The target is an anti-sigma factor antagonist from an unclassified Micromonospora, or possibly one domain of it, with the sequence: MRDSGDRFAVAMDVRDHVVELRPVGEIDIATVSAFRAALWAAPARPVLRVDLSGVRLLSAAGVRALAAAHLRVRARGGELVLVDPEPVVARVLRVTGLHRVVPVRESGREPELLACAAA

The starting binder is a nanobody (VHH) of 118 residues: QVKLEESGGGLVQAGGSLRLSCAASGRGFSLYVMGWFRQTPGKERELVAAIHGDGINTHYADSVKGRFTISRDNAKSTVYLQMNSLKPEDTAVYYCAAFSSTSDNDYWGPGTQVTVSS

Structure prediction before any mutation:
Amino acid sequence: MRDSGDRFAVAMDVRDHVVELRPVGEIDIATVSAFRAALWAAPARPVLRVDLSGVRLLSAAGVRALAAAHLRVRARGGELVLVDPEPVVARVLRVTGLHRVVPVRESGREPELLACAAA
Amino acid sequence: QVKLEESGGGLVQAGGSLRLSCAASGRGFSLYVMGWFRQTPGKERELVAAIHGDGINTHYADSVKGRFTISRDNAKSTVYLQMNSLKPEDTAVYYCAAFSSTSDNDYWGPGTQVTVSS
């Protein structure tokens, strides 16, 4: 889903057990509504993975959108996981406390999980 | 703070057309991303189409591209879904949704039934 002339875009990859959302760009007052729409659009799977590696800015409104999505995903029996936040975004997750509620993972550790699934 | 109400649903033959409307009440309609979602019993809700406040930036599910058109009239606080070349698999309850740009609130209408007979 696109917004604000390429300042924000989101890709979605749906698999049997995981939905991966890949937002890219800035999540701020001008783009957060598109981000929330994308979170709502994600079909139910055991895991909703949000890849934050392309996110340059995450506002407090974006954090609250993730918190709300966490609650909705848990209500349907799933788990929201945040992956690879850049340092400035990771700091926002820590300052707001979202990291205490929603798992935050580094891809350097996640590749081992994929290899284990294959083994 | 925003109320949404869909209209225009009903029974239509395959190949036919319907136009759904969603009237919004409340302030700041042009600040919302508006969306149409649909759901059949026993299945999860899916996004059909979305439109940004500027009325130009749109998104469509692959299953409806080329057949459905989303539009909005900010002066009338209304969003539309023109559904052409309808198929039985388009049968669902269609929900209007509003996603605020200035707050965390998301709003949903009660839904309107669309039934496409073969």
């Amino acid at each position: 889903m696109r917004d604000s002339g390429d300042r924000f875009a989101v890709a979605m990859d749906v698999r049997d057990h995981v939905v991966e959302l890949r937002p890219v760009g800035e999540i701020d007052i001008a783009t957060v509504s598109a981000f929330r729409a994308a979170l709502w659009a994600a079909p139910a799977r055991p895991v909703l993975r949000v890849d934050l590696s392309g996110v340059r800015l995450l506002s407090a409104a974006g954090v609250r959108a993730l918190a709300a999505a966490h609650l909705r995903v848990r209500a349907r029996g799933g788990e929201l996981v945040l992956v690879d936040p850049e340092p400035v975004v990771a700091r926002v997750l820590r300052v707001t406390g979202l990291h205490r509620v929603v798992p935050v993972r580094e891809s350097g550790r996640e590749p081992e999980l994929l290899a284990c699934a294959a083994a | 703070q925003v109320k949404l109400e869909e209209s225009g649903g009903g029974l239509v033959q395959a190949g036919g057309s319907l136009r759904l409307s969603c009237a919004a009440s409340g302030r700041g309609f042009s600040l919302y991303v508006m969306g149409w979602f649909r759901q059949t019993p026993g299945k999860e809700r899916e996004l059909v189409a979305a439109i940004h406040g500027d009325g130009i930036n749109t998104h469509y599910a692959d299953s409806v591209k080329g057949r459905f058109t989303i539009s909005r009239d900010n002066a009338k606080s209304t969003v539309y879904l023109q559904m052409n070349s309808l198929k039985p698999e388009d049968t669902a309850v269609y929900y209007c949704a509003a996603f605020s740009s200035t707050s965390d609130n998301d709003y949903w209408g009660p839904g309107t039934q669309v039934t496409v007979s073969s």

Residues are numbered sequentially along each chain, not by an antibody scheme. All structures and changes in binding described here are computed predictions, not measurements.

The site centres on a helical stretch of the target that presents S33, R36, A37, W40 and A41. In the starting design, the binder's CDR3 lays F99 along this helix and forms salt bridges from D106 to target R36 and from D104 to target R64. The binder's framework also takes part, with F37, L47 and W108 covering target W40 and A41, and E44 resting against target A44 in the adjoining loop. From CDR1, V33 meets target S33.

The first design combines N to Y at position 57 and H to Y at position 59, both in CDR2, with T to I at position 102 in CDR3. It ranks far lower than the starting design. Binder N57 originally only grazes target R2 and D3, while H59 and T102 have no stable partner. With the three bulkier side chains, the binder can no longer be placed reliably on the target. The sparse original contacts do not explain this, and no one mutation can be blamed.

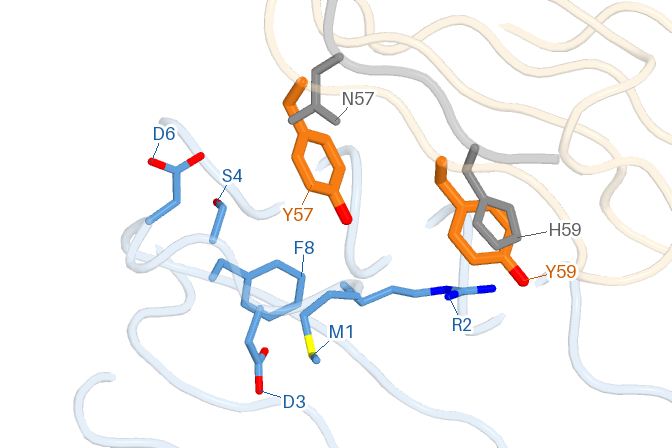
N to Y at position 57 and H to Y at position 59 are shown near target M1, R2 and D3, with old side chains in gray, new ones in orange and target residues in blue. Throughout, dashed lines are the polar contacts of just the one model drawn; only those that persist from model to model count as bonds in the text.

The next design changes D to S at position 106 in CDR3, and computed binding goes down sharply from the start. The aspartate forms a salt bridge with target R36 and a hydrogen bond with target W40, linking two prominent side chains of the helix. Serine is shorter and uncharged, so it probably cannot serve both, and the prediction finds no dependable binding arrangement.

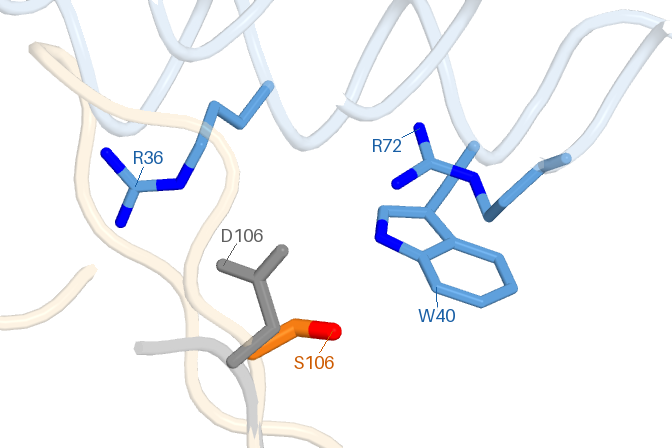
D to S at position 106 is laid onto the earlier pose, beside target R36, W40 and R72.

Mutating D to S at position 104, in the same loop, is expected to reduce affinity greatly. Binder D104 lies against target R64 and pairs with its positive charge, whereas the serine variant has no well-defined pose. This salt bridge may anchor CDR3 at a point outside the central helix.

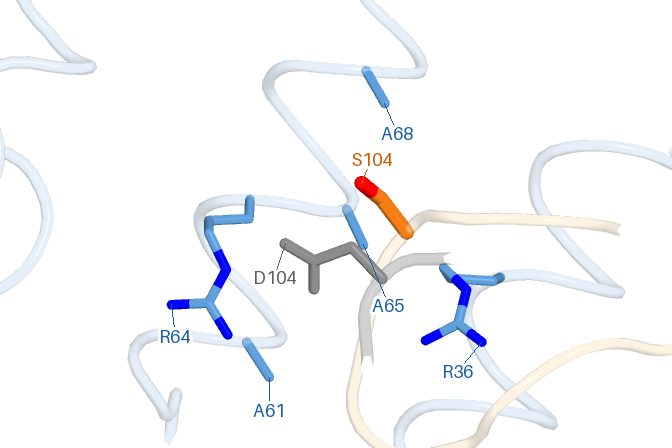
D to S at position 104 is overlaid on the earlier pose, with target R64, R36 and nearby alanines.

With F to I at position 99 in CDR3, the design comes out far behind in the prediction. The phenylalanine rests on target S33, R36, A37 and W40, spanning about two helical turns. Isoleucine is also hydrophobic, yet it yields no convincing complex, which suggests that this surface needs the shape of the flat ring as well as its nonpolar character.

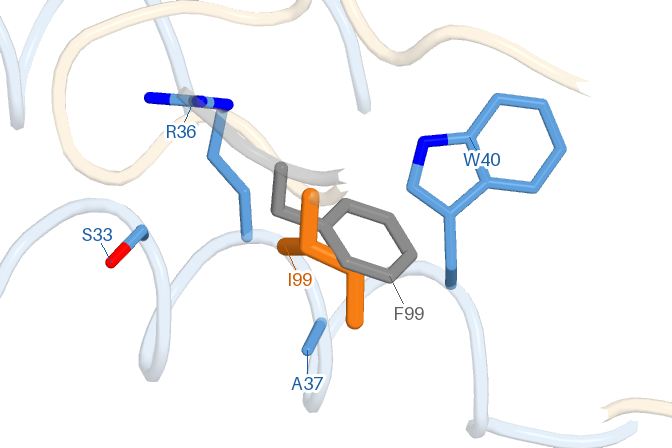
F to I at position 99 is placed on the earlier pose, against target S33, R36, A37 and W40.

A design carrying S to D at position 101 in CDR3 ranks far lower than the start. The serine only brushes target I29, V32 and S33, and with aspartate the binder's placement becomes uncertain. A carboxylate may be too large for this spot, or costly to strip of water beside the nonpolar I29 and V32.

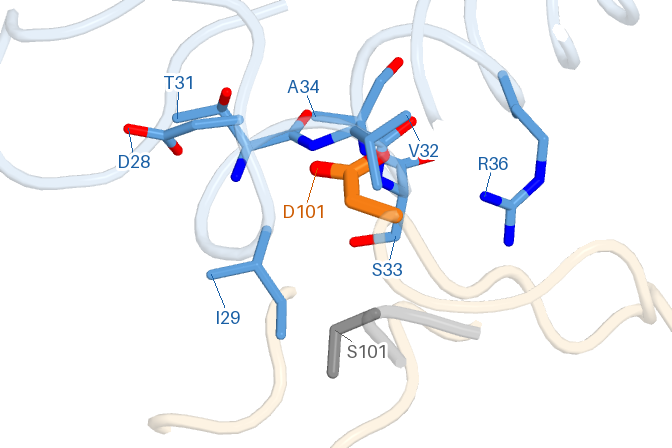
S to D at position 101 is laid onto the earlier pose, near target residues including D28, I29, V32 and S33.

The next design joins N to Y at position 57 in CDR2 with F to Y at position 99 and S to Q at position 103 in CDR3. Computed binding falls steeply. Beforehand, binder N57 skims target R2 and D3, F99 covers the helix, and S103 has a backbone hydrogen bond to target R36; afterwards, no reliable pose remains. An added hydroxyl could disturb the fit at position 99, but its effect cannot be separated from those of the other mutations.

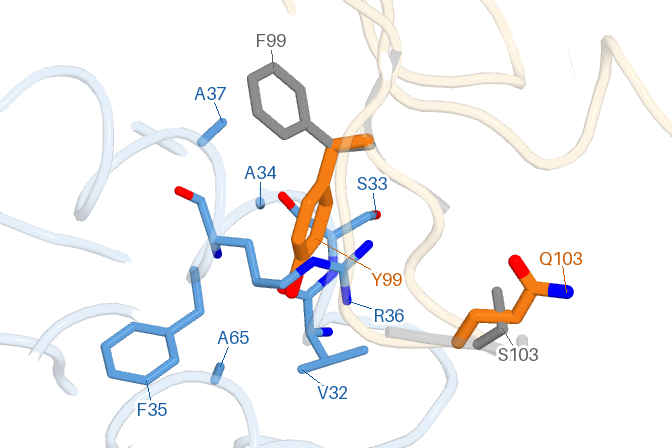
F to Y at position 99 and S to Q at position 103 are overlaid on the earlier pose, around target S33, R36 and A37.

Changing D to A at position 106 leaves the design far behind the start in the prediction. A methyl group can make neither the salt bridge to target R36 nor the hydrogen bond to target W40, and the binder finds no settled position. Together with the serine result, this points to the carboxylate as the feature that matters.

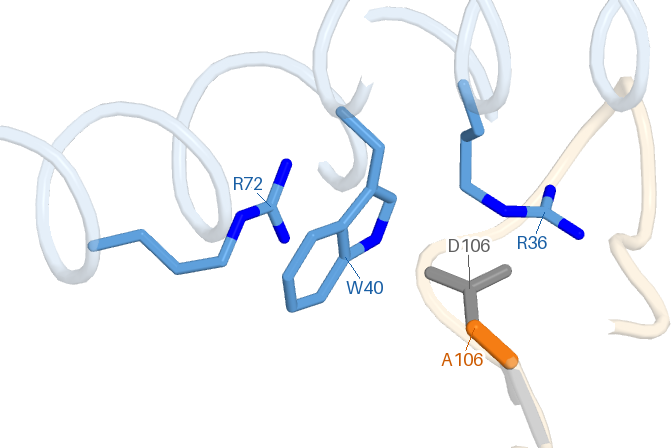
D to A at position 106 appears on the earlier pose with target R36, W40 and R72.

The mutation H to V at position 52, in CDR2, is expected to enhance affinity. Histidine makes only glancing contact with target A34, while valine packs against D3 in the strand at the start of the target chain. The compact, branched side chain plausibly lets CDR2 settle closer to that strand. V52 is carried forward, and this becomes the best design so far.

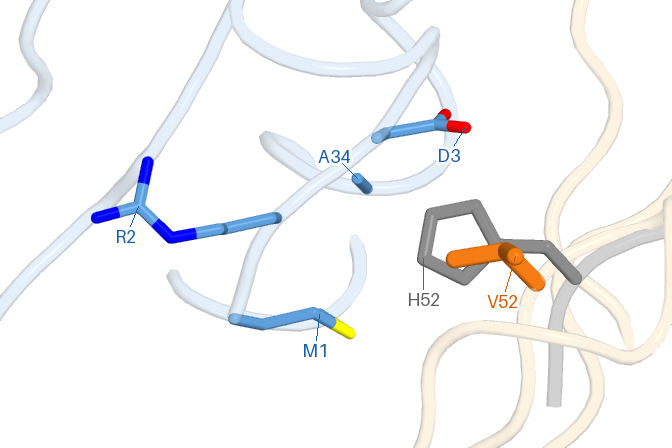
H to V at position 52 is shown with target M1, R2, D3 and A34.

On this background, N to G at position 57 in CDR2 is combined with S to H at position 101 and S to R at position 103 in CDR3. The design ranks far lower. In the best design so far, binder N57 packs against target R2, S101 lightly meets target I29, V32 and S33, and S103 grazes target R36. The variant cannot be positioned with confidence. Lost packing at 57, crowding at 101 and a positive charge close to R36 are all possible causes.

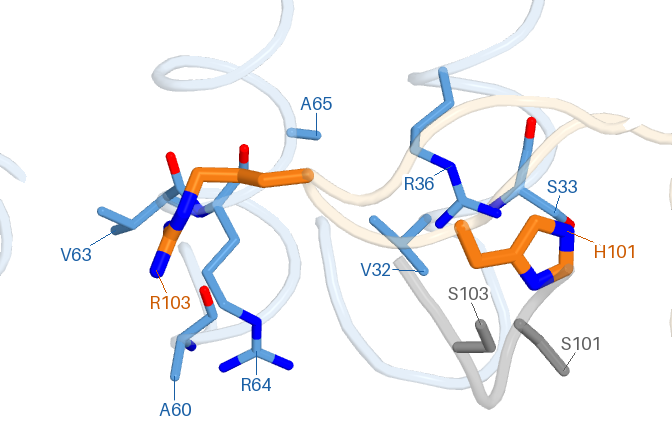
S to H at position 101 and S to R at position 103 are laid onto the earlier pose, near target V32, S33, R36 and R64.

Another design brings together L to N at position 31 in CDR1 with S to D at position 103 and N to H at position 105 in CDR3. It comes out ahead in the prediction. Both before and after, binder position 31 only just reaches target S33 and position 105 only just reaches target R36, while position 103 gives up its faint contact with R36. These contacts do not explain the gain. Extra negative charge may suit a site bearing arginines, but no mutation is tested alone. All three are kept in the new best design so far.

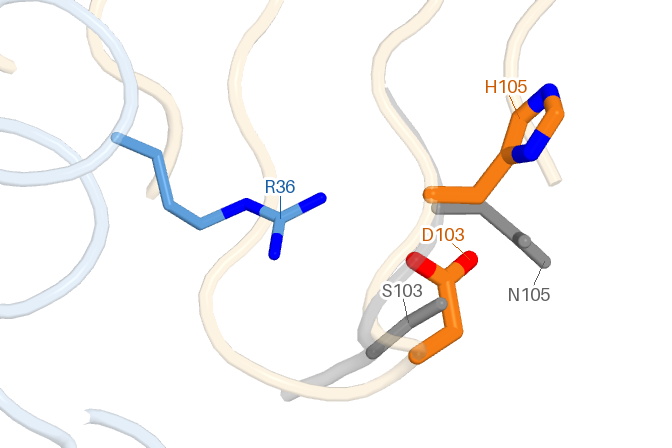
N to H at position 105 and S to D at position 103 are shown beside target R36.

When F to A at position 99 is made in this design, computed binding goes down. Alanine still touches target R36 and W40, but loses the packing on S33 and A37 and the backbone hydrogen bond that F99 now makes to S33. The whole binder moves: its V33 and L47 reach target W40 and its E44 reaches target R76, while V33 leaves target A34, F37 leaves A41 and E44 leaves P43. The ring thus appears to set the binder's position along the helix, and the new contacts do not make up for its removal.

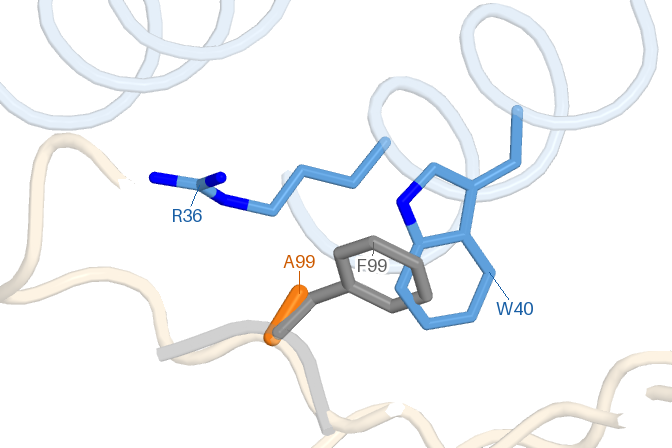
F to A at position 99 is shown with target R36 and W40, the old binder laid onto the new pose.

The neighbouring CDR3 mutation, S to G at position 100, ranks higher than the best design so far. Serine's backbone hydrogen bond to target R36 gives way to one between the backbones of G100 and target S33. Binder V33 also gains a backbone hydrogen bond to target S33, although binder S101 no longer packs against target I29. Glycine has no side chain and allows unusual backbone angles, which probably helps the loop fit against this end of the helix. G100 is carried forward.

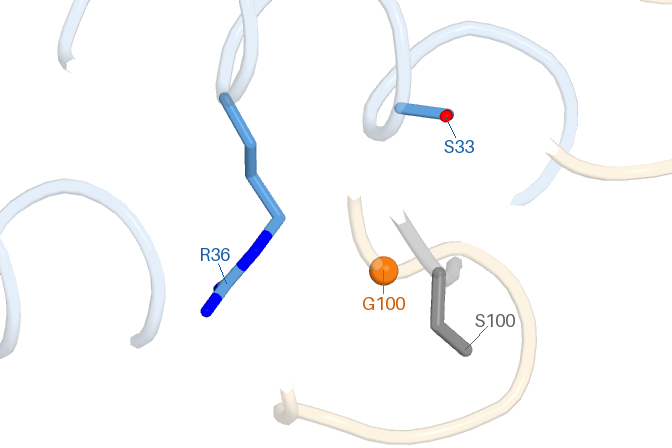
S to G at position 100 is shown with target S33 and R36.

The next design makes V to F at position 52 in CDR2, along with T to V at position 102 and H to D at position 105 in CDR3. Together they are expected to reduce affinity substantially. Binder V52 lies against target M1 and D3, whereas phenylalanine contacts target A34 instead. Position 102 stays at the fringe of target I29. Binder D105 and G100 gain backbone hydrogen bonds to target R36, which H105 only skims, but the bond from binder V33 to target S33 disappears. Contacts with the strand and S33 may be worth more than those gained, though the individual mutations are not resolved.

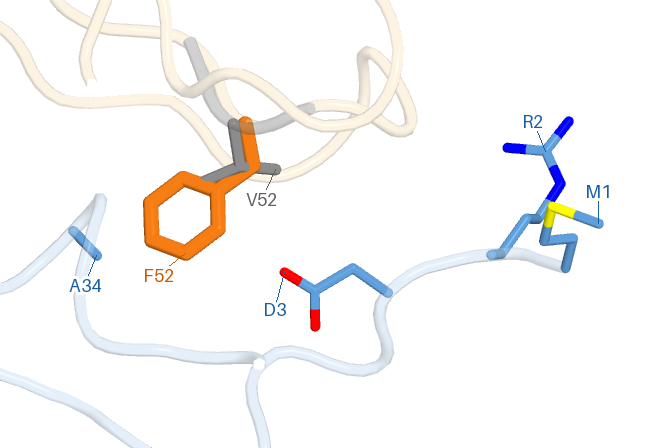
V to F at position 52 is shown among target M1, R2, D3 and A34.

The mutation D to S at position 106 is then made in the best design so far, where it ranks far lower. The aspartate still pairs with target R36, and both hydrogen bonds to and packs against target W40. Without it, no trustworthy pose emerges, so the gains elsewhere do not seem to make these interactions dispensable.

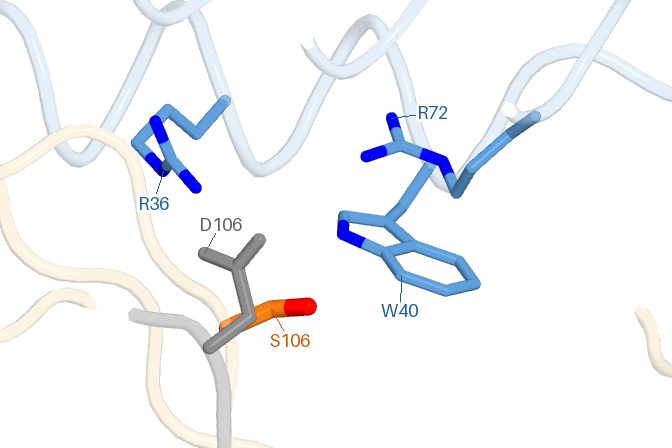
D to S at position 106 is overlaid on the pose of the G100 design, with target R36, W40 and R72.

With D to W at position 106, computed binding drops a long way. Tryptophan can in principle stack on an arginine or another indole, but here the aspartate's contacts with target R36 and W40 give way to an undefined complex. Small and large neutral replacements both fare badly, which supports a need for a compact, negatively charged group.

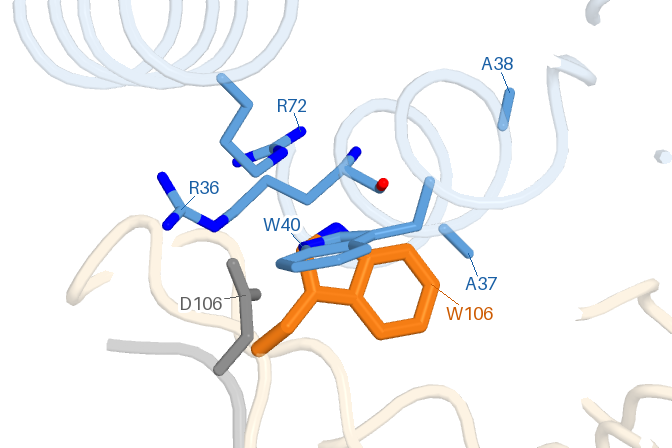
D to W at position 106 is placed on the earlier pose, near target R36, A37, W40 and R72.

A design with S to Y at position 101 comes out well behind the best so far, by a large predicted margin. Serine's slight contacts with target I29, V32 and S33 do not grow into packing by the ring; instead, the binder loses its defined placement. Since aspartate is also poorly tolerated here, limited room or a disturbed loop shape is a likelier explanation than charge alone.

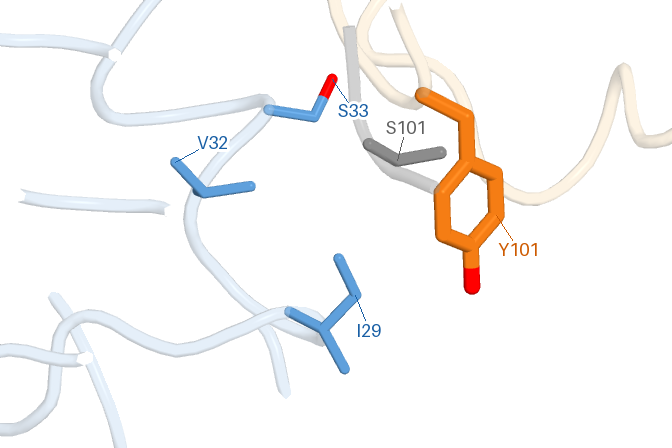
S to Y at position 101 is laid onto the earlier pose, beside target I29, V32 and S33.

Changing F to L at position 99 is expected to reduce affinity severely. F99 hydrogen bonds through the backbone to target S33 and covers the helix from there to W40, while the leucine variant has no reliable pose. As with isoleucine, an aliphatic side chain seems unable to reproduce the fit of the ring.

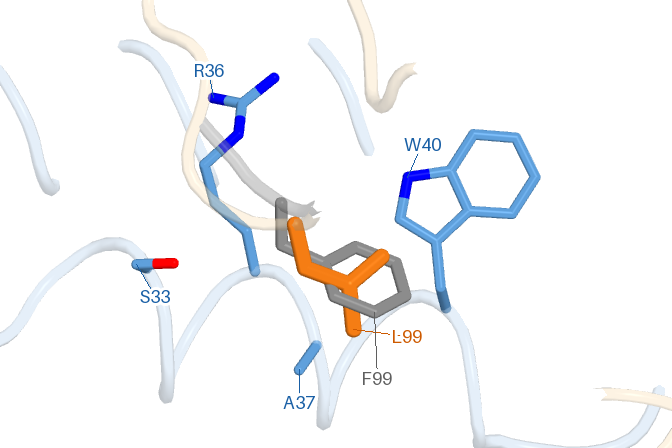
F to L at position 99 appears on the earlier pose with target S33, R36, A37 and W40.

The design with F to H at position 99 ranks far lower than the best so far. Histidine keeps contact with target R36 and W40 but not with S33 or A37. The binder shifts, so that its V33 loses both the hydrogen bond to target S33 and the packing on target A34, and its F37 parts from target A41. A smaller, more polar ring is apparently no substitute for phenylalanine. Size alone does not order the results at this position, since alanine costs less, albeit on a different background.

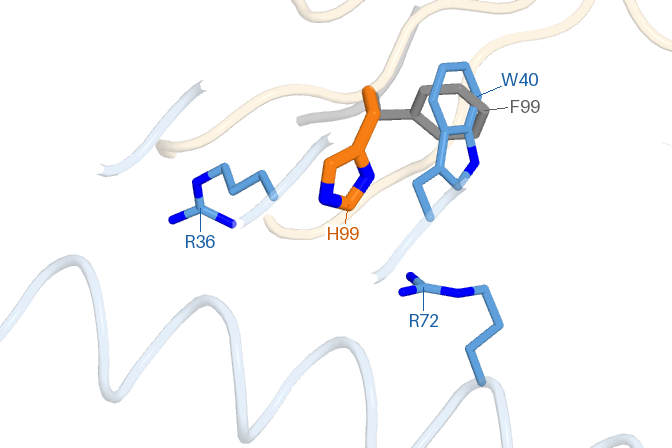
F to H at position 99 is shown with target R36, W40 and R72, the old binder laid onto the new pose.

The best design overall carries L to N at position 31, H to V at position 52, S to G at position 100, S to D at position 103 and N to H at position 105. It ranks far higher than the starting design, and its interface is predicted with confidence.

Its sequence is: QVKLEESGGGLVQAGGSLRLSCAASGRGFSNYVMGWFRQTPGKERELVAAIVGDGINTHYADSVKGRFTISRDNAKSTVYLQMNSLKPEDTAVYYCAAFGSTDDHDYWGPGTQVTVSS

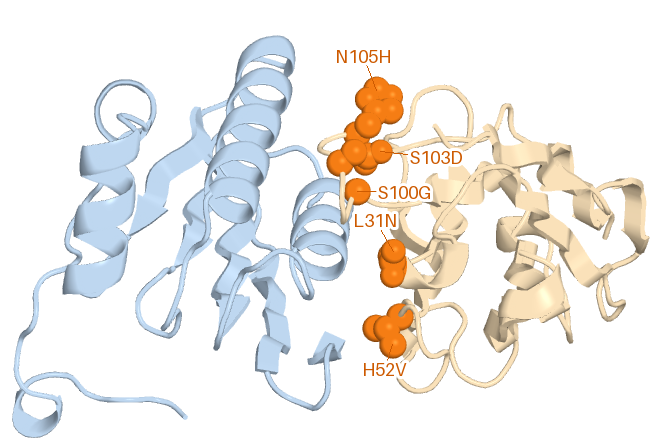
The final complex is shown with the target in pale blue, the binder in pale orange and the side chains that differ from the start as orange spheres.

Against this target, the predictions favor a binder whose CDR3 combines a phenylalanine with well-placed acidic residues. Binder F99 covers target S33, R36, A37 and W40, D106 links target R36 and W40, and D104 pairs with target R64 while making a backbone hydrogen bond to R36. Every replacement tried at these positions lowers computed binding. Around this core, small side chains are preferred: glycine at 100 for a backbone hydrogen bond with target S33, serine at 101, and valine at 52 against target M1 and D3. N31, D103 and H105 are favored as a group, with no clear individual role.

The framework completes the modelled interface, with binder F37, L47 and W108 over target W40 and A41, and binder E44 engaging target P43, A44 and R45, although no mutation tests these positions. The predictions argue against neutralizing D104 or D106, exchanging F99 even for a similar residue, or enlarging S101. Less directly, since the evidence comes from combined mutations, they also discourage adding bulky aromatic residues to CDR2.